# Interface chemistry of a minibinder against a Propionibacteriales protein kinase

## The starting design and its placement

The starting design was a 69-residue minibinder directed at a non-specific serine/threonine protein kinase from Propionibacteriales.

Target sequence, possibly a single domain of the protein: MWARAEWGALVQLQPSPVRVPFPVSFDSNELLMEFIDDGEGNAAPRLAQVRPDPEALDTLWRQFREIVLALAATGHTHGDLSPYNLLVAPGVDGSPHGQLVVIDLPQLVDVVVNPDGFDYLRRDIVNVATWFAARRAQADAESLFAEAVAVLY

Starting binder sequence: RRRRYRFVPDEGADGRDDGRRYVYIRRADIAENADEFFAEFAKSKDADDADIKQYKELLKEFKEEEAAR

Modelled complex:
């Protein structure tokens, strides 16, 4: 049941520093969860939908790096991460650059137990790093992958 | 049976185009109605005793965080 799987992943990540929507309830047909808005009542945009300036790109890359490392600290990676599965919401610290929020979590992968786990981890990193690199941010996917592997052990 | 604080955005407006049904509630409304949401969850036939216990602790922490803001 997809709703229970996503609810469970959201619950699992609540103690972590990774910002995810708060899970309220589920049934076989729907998931009720926190609405992540843009500060004006509309849905927060996806990373794929924003056009950050260079300073914002560096800030968002640092946040993405922290997300990867925080997930790895729990033994996990997203499993299907991309610029479409990261929302840019108003930050709690008042930063004008926003705060990344991770969504679409029913595929959360245990990196060590899953025989393809390191491939999922690398793919998650590369998918997002490619978006940043295309916009000329210094997004070193190989360095981040090595860092995440070191956290897992 | 829907309440005014629960809503469904237009398909794709939340960036999810997978045919799954998501229903949203704003963070402040979660905090204000947490006991009601817990009571509804605790009566769900899909949740077991361990799920209910875990969620009770999460909602308690959530309410404390919101009160501290």
């Amino acid at each position: 049941m997809w709703a229970r799987a996503e609810w469970g992943a959201l619950v699992q990540l609540q103690p972590s520093p990774v910002r995810v929507p708060f899970p309220v309830s589920f049934d076989s047909n729907e998931l009720l969860m926190e609405f992540i808005d843009d500060g004006e009542g509309n849905a927060a945009p996806r990373l794929a939908q924003v056009r950050p300036d260079p300073e914002a790109l560096d800030t968002l890359w640092r946040q993405f790096r922290e997300i990867v490392l925080a997930l790895a600290a729990t033994g996990h990676t997203h499993g299907d991460l991309s610029p479409y599965n990261l929302l840019v919401a108003p930050g709690v610290d008042g930063s004008p650059h926003g705060q990344l929020v991770v969504i679409d979590l029913p595929q959360l992968v245990d990196v060590v137990v899953n025989p393809d786990g390191f491939d999922y981890l690398r793919r998650d990193i590369v998918n997002v790093a490619t978006w940043f690199a295309a916009r000329r941010a210094q997004a070193d996917a190989e360095s981040l992958f090595a860092e995440a592997v070191a956290v897992l052990y | 049976r829907r309440r005014r604080y629960r809503f469904v955005p237009d398909e794709g407006a939340d960036g999810r185009d997978d045919g799954r049904r998501y229903v949203y509630i704003r963070r402040a409304d979660i905090a204000e109605n947490a006991d009601e949401f817990f009571a509804e969850f605790a009566k769900s036939k899909d949740a077991d005793d361990a799920d209910i216990k875990q969620y009770k602790e999460l909602l308690k922490e959530f309410k404390e965080e919101e009160a501290a803001r």

All structures and binding outcomes described here are computational predictions, not experimental measurements.

The binder laid its strand, R21 to I25, alongside a target strand, making backbone hydrogen bonds to target L31, M33 and F35. In the loop just before it, binder R20 formed a salt bridge with target D104. Helix 1 of the binder rested on target F22, V24 and E34, while helix 2 ran across target W7, V11, Q14 and F22. Each variant was built on, and compared with, the best design up to that point, called the parent.

## The N-terminal loop and the paired strand

Y5F was favored by the calculation. The edit removed a hydroxyl from the binder's N-terminal loop, and neither residue made steady contact with the target, so the interface offered no explanation. This variant became the parent.

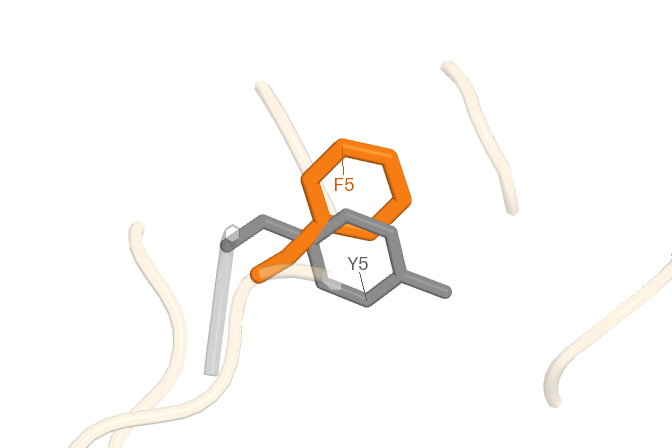
Y5F, with no target residue near enough to draw; in the close-ups, old side chains are gray, new ones orange and target residues blue. These views use one predicted model apiece and draw its polar contacts as dashes; the text counts only contacts that most of the models share.

With R21I, V23S, I25L and D51E together, predicted affinity increased. On the strand, I21 gave up the arginine's salt bridge to target E30 but still packed against that residue, and its backbone now bonded to target N29 as well as L31. S23 supplied a hydrogen bond to target E30, which valine's side chain could not. L25 kept the hydrophobic contacts with target V24 and L32, and E51 in helix 2 kept the salt bridge to target R4.

The pose shifted, and binder F7, D14 and R16 lost their contacts. Better strand pairing may have outweighed those losses, although no single edit could be credited. All four were carried into the new parent.

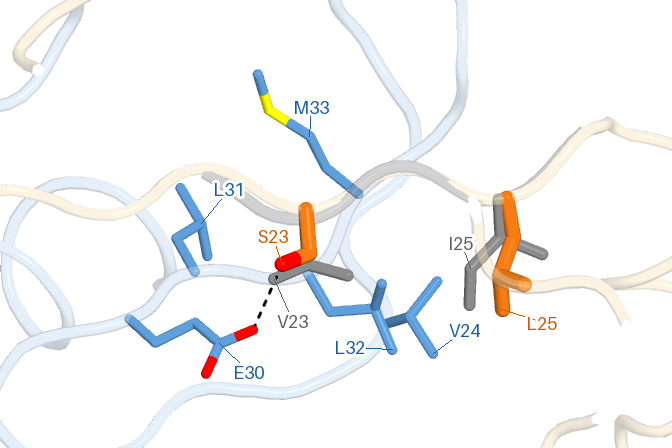
I25L and V23S beside target V24, E30, L31, L32 and M33.

The combination of G12D, R20Y, Y24L and I30L was strongly disfavored, and the variant could not be placed reliably on the target. In the parent, G12 had no steady contact, R20 paired with target D104, Y24 lay against target M33 and F35, and I30 touched target F22, V24 and E34. Losing a charge and an aromatic ring at once may have been too much, but the effects could not be separated.

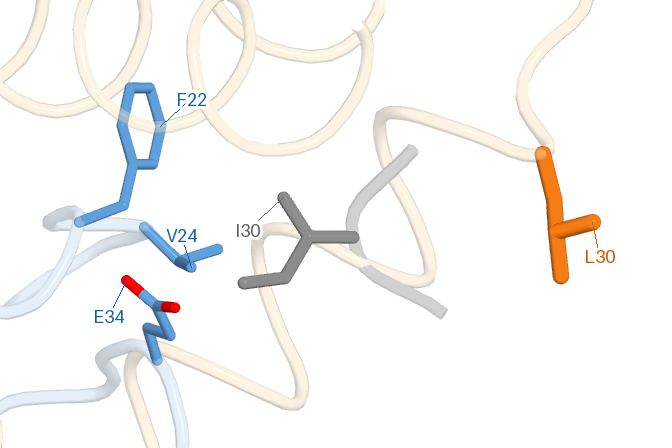
I30L near target F22, V24 and E34, with the variant laid onto the parent's pose.

Y24H was predicted to bind more weakly. Histidine still met target M33 and F35, though neighboring binder L25 lost contact with target V24. A smaller, more polar ring probably suited these nonpolar side chains less well, and a new salt bridge from binder R16 to target D104 did not make up the difference.

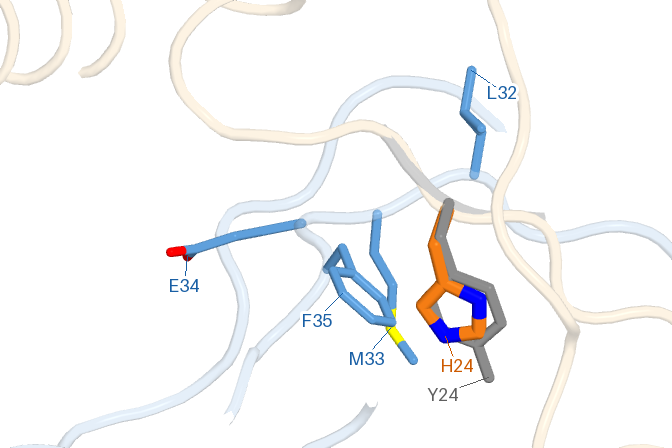
Y24H alongside target L32, M33, E34 and F35.

For Y22T, predicted affinity decreased. The tyrosine had reached from the strand to target W2, E6, L31 and M33, hydrogen-bonding to E6. Threonine retained only the contact with target M33. Although it also bears a hydroxyl, it was apparently too short to span this site.

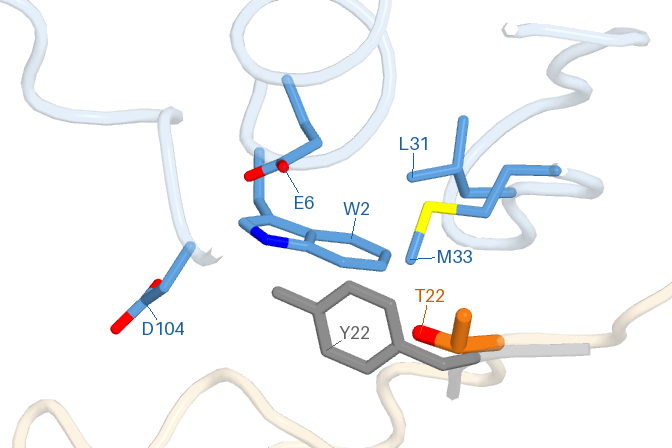
Y22T among target W2, E6, L31, M33 and D104.

Y22W, Y24W, R26A and Q54W, introduced together, were predicted to be highly deleterious. No dependable binding arrangement emerged. The edits enlarged both strand tyrosines, truncated the arginine that had touched target F35 and bonded to the backbone of target G41, and put a bulky ring where Q54 had met target V11. Crowding and lost hydrogen bonds were both plausible causes.

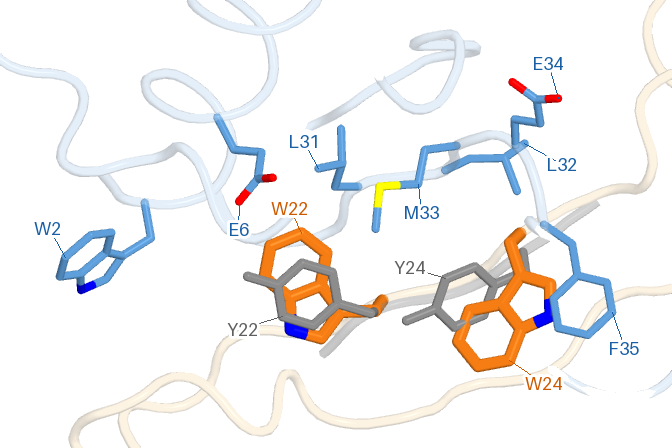
Y22W and Y24W with target W2, E6 and the stretch from L31 to F35.

## Helix 2 and the surrounding loops

The calculation disfavored L59M. Both residues packed from helix 2 against target F22. Elsewhere, binder F7 and F41 gained contacts, while S23 drew away from target L32 and R26 stopped packing against target G41. Branched leucine may have fitted the ring better than flexible methionine, but the contacts did not settle the matter.

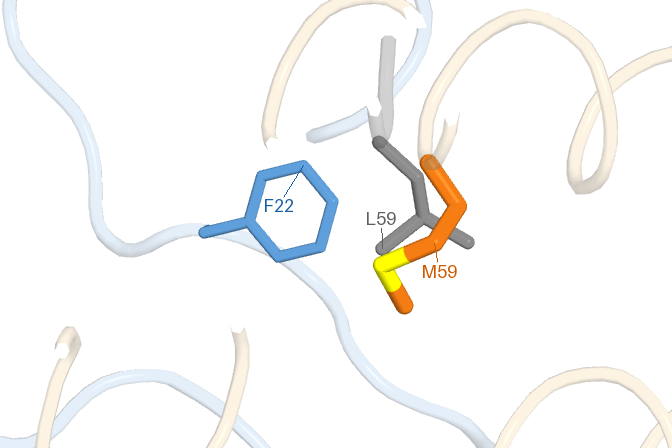
L59M next to target F22.

A variant carrying G12S, G19F, Y55H and F62Y was predicted to bind much more weakly. S12 stayed clear of the target, and the backbone hydrogen bond at position 19 moved from target N29 to W2. H55 kept target W7 and the bond to the V24 backbone, but lost target F22 and the bond to P23. Y62 remained on target F22. More polar rings on this hydrophobic surface, or the loss of a flexible glycine before the strand, could each have contributed.

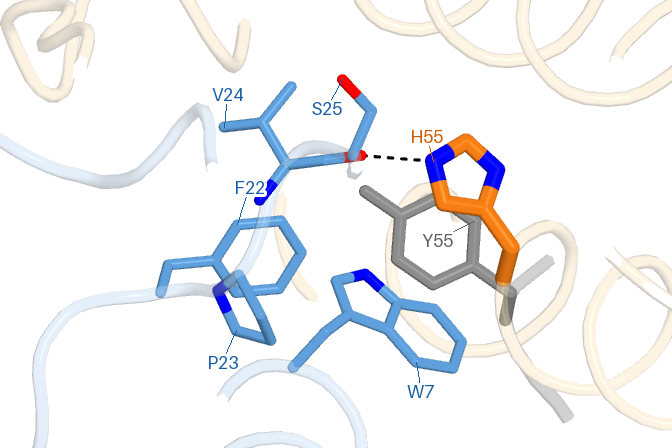
Y55H with target W7 and residues F22 to S25.

Q54I lowered the predicted affinity. Glutamine had packed against target V11, whereas isoleucine only grazed it. A hydrophobic residue might seem the natural partner for valine, but the shorter, β-branched side chain probably lacked the reach from this point on helix 2.

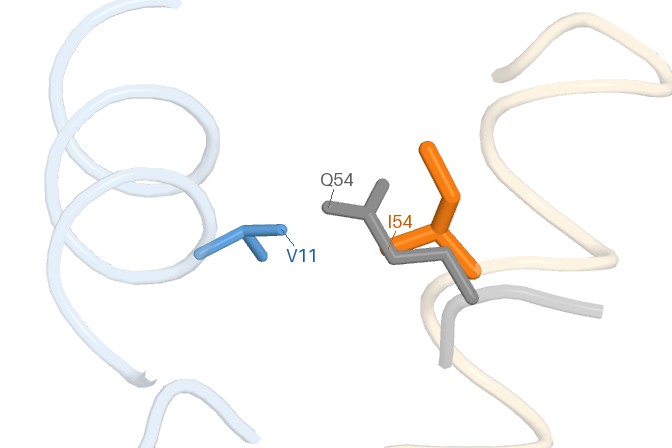
Q54I opposite target V11.

R20S caused a large decrease in predicted affinity. Serine still touched target W2, but the salt bridge to target D104 disappeared, with no other contact changing. This suggested that arginine's long, positively charged side chain helped secure the loop leading into the strand.

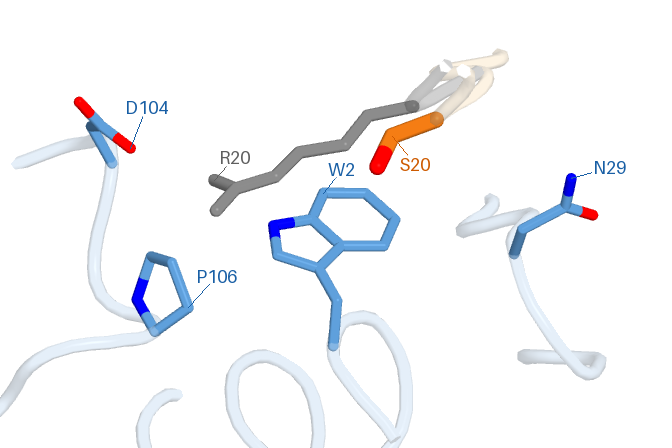
R20S near target W2, N29, D104 and P106.

Y55L was predicted to be about neutral, and the parent was retained. Leucine could not reproduce the tyrosine's hydrogen bonds to the backbone of target P23 and V24, but it kept the packing on target W7 and F22 and added packing on V24. Nonpolar contact apparently compensated for the polar bonds, so an aromatic ring did not seem essential here.

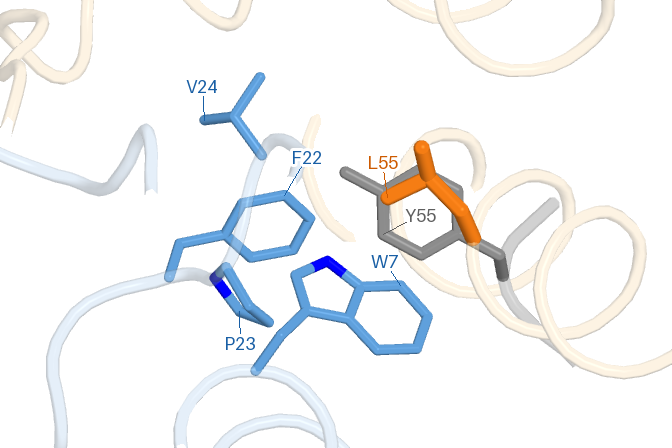
Y55L against target W7, F22, P23 and V24.

Together, R3V, R6W, E51K and L58F were strongly disfavored by the calculation. The two N-terminal positions had no steady target contact before or after. E51K reversed a charge and removed the salt bridge to target R4. F58 kept target Q14 and F22 but exchanged V11 for P15, and in the shifted pose binder Q54 also left target V11. Helix 2 may have been unseated by the charge reversal, the larger ring or both.

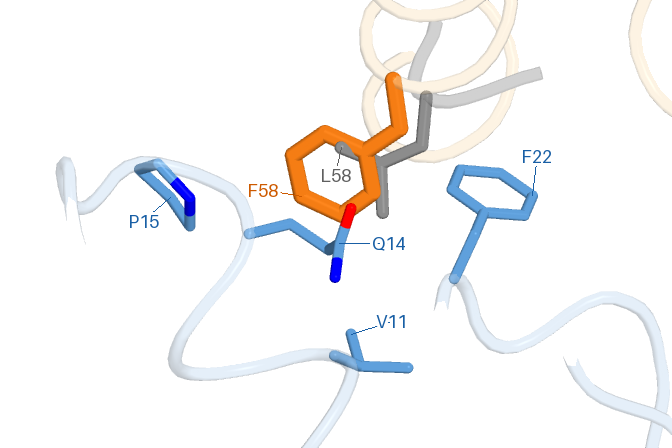
L58F with target V11, Q14, P15 and F22.

## The hydrophobic patch and the strand's flanks

With I21M, S23M, R27H and F62N, predicted affinity fell sharply, and the position of the bound variant was uncertain. S23M removed the hydroxyl that bonded to target E30, beside the packing made by I21. R27H replaced the helix 1 partner of target E34 with a shorter, mostly uncharged residue, and F62N put a polar amide where a ring had met target F22. Any of these changes could have mattered.

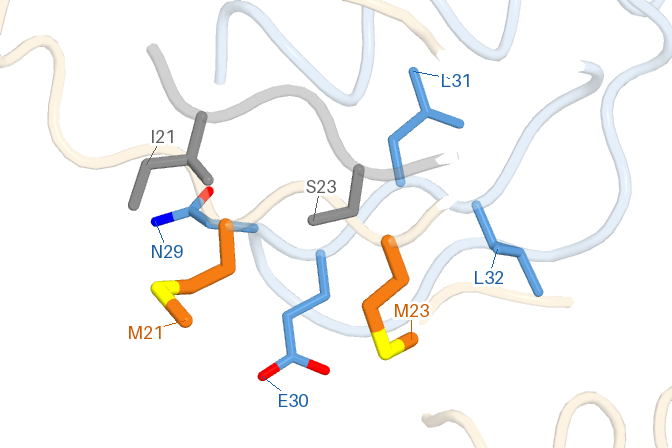
S23M and I21M along target N29, E30, L31 and L32.

F37M was predicted to bind far more weakly. Methionine still packed from helix 1 against target V24, so the contacts did not account for the size of the effect. The rigid ring may have filled the space better or supported the binder's own fold.

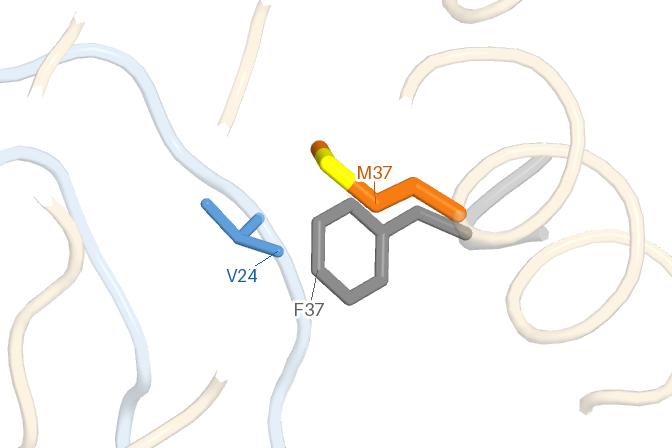
F37M beside target V24.

The single edit F62E was predicted to be severely deleterious, leaving no trustworthy model of the complex. Phenylalanine had packed on target F22 together with binder I30, Y55, L58 and L59. A carboxylate at the edge of this cluster would remove nonpolar contact and be costly to shield from water, which probably explained the result.

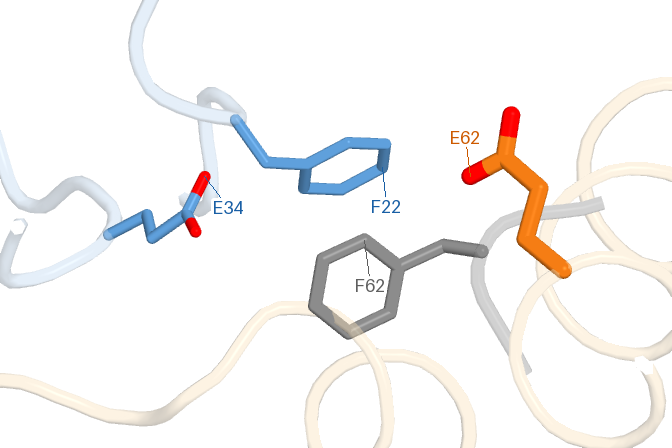
F62E near target F22 and E34, with the variant superimposed on the parent's pose.

Combining Y22I, L25E, I30F and F62N greatly decreased predicted affinity, and the binder found no well-defined placement. I22 lacked the hydroxyl that had bonded to target E6, and E25 brought a charge to the site facing target V24 and L32. Around target F22, F30 added bulk while N62 removed a ring. The outcome was consistent with the single edits at positions 22 and 62, without identifying one cause.

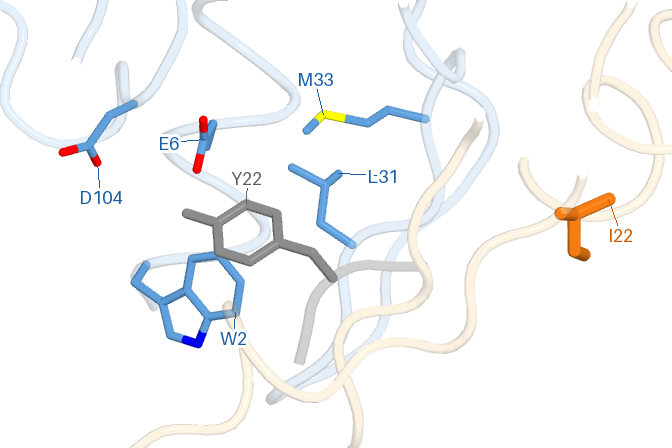
Y22I with target W2, E6, L31, M33 and D104, shown with the variant laid onto the parent's pose.

R6M was disfavored by the calculation. In the parent, this loop arginine had no steady target contact, and methionine merely brushed target L32. The interface gave no clear reason for the loss.

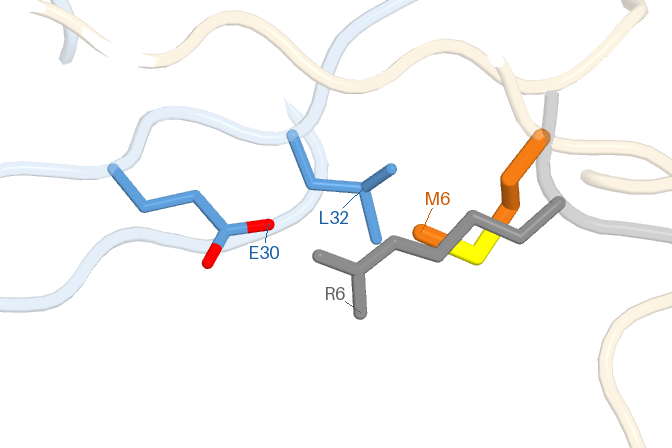
R6M in the vicinity of target E30 and L32.

The variant with D14E, R20L, I21S and F37Y was predicted to bind more weakly. E14 made no steady contact. As the pose shifted, L20 left target W2 and D104 for A3, N29 and E30. S21 kept its backbone bonds but no longer packed on target E30, and Y37 stayed on target V24. The decline was smaller than for R20S alone, perhaps because leucine's new packing partly offset the missing salt bridge, although the accompanying edits left this uncertain.

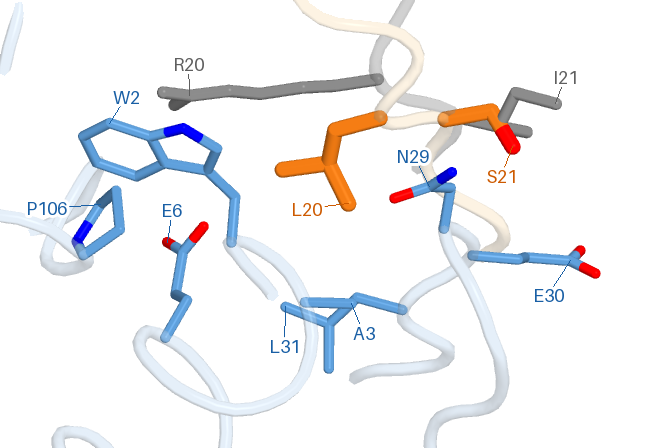
R20L and I21S among target W2, A3, E6, N29, E30, L31 and P106.

## The final design and the target's preferences

The best design overall carried Y5F, R21I, V23S, I25L and D51E. It was predicted to bind much more tightly than the starting design, and its interface was modelled with confidence.

Final binder sequence: RRRRFRFVPDEGADGRDDGRIYSYLRRADIAENADEFFAEFAKSKDADDAEIKQYKELLKEFKEEEAAR

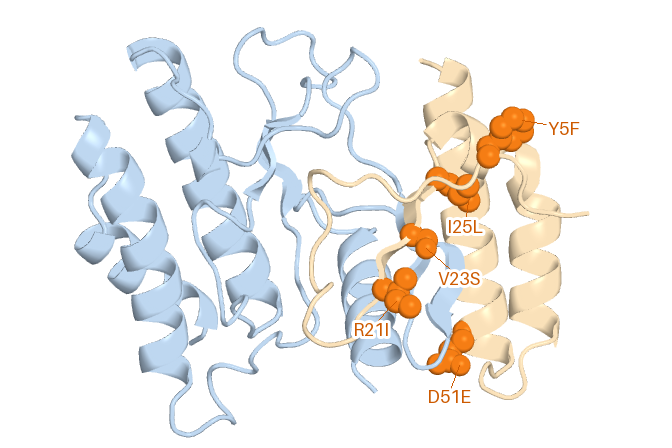
The whole final complex, with the target pale blue, the binder pale orange and side chains that differ from the start as orange spheres.

The predictions favored a binder strand paired with target residues N29 to F35. Along it, tyrosine was preferred at binder position 22, reaching target W2 and E6, and at position 24, covering target M33 and F35. Arginine at position 20 provided the charged link to target D104. Isoleucine at 21, a hydrogen-bonding serine at 23, leucine at 25 and glutamate at 51, facing target R4, were favored as a set.

On the hydrophobic surface formed by target W7, V11, F22 and V24, the calculation preferred phenylalanine at binder positions 37 and 62, leucine at 59 and the reach of glutamine at 54. Position 55 accepted either tyrosine or leucine. The changes to avoid, according to these predictions, were smaller side chains at 20, 22 or 24, methionine in place of F37 or L59, and a negative charge at 62 against target F22.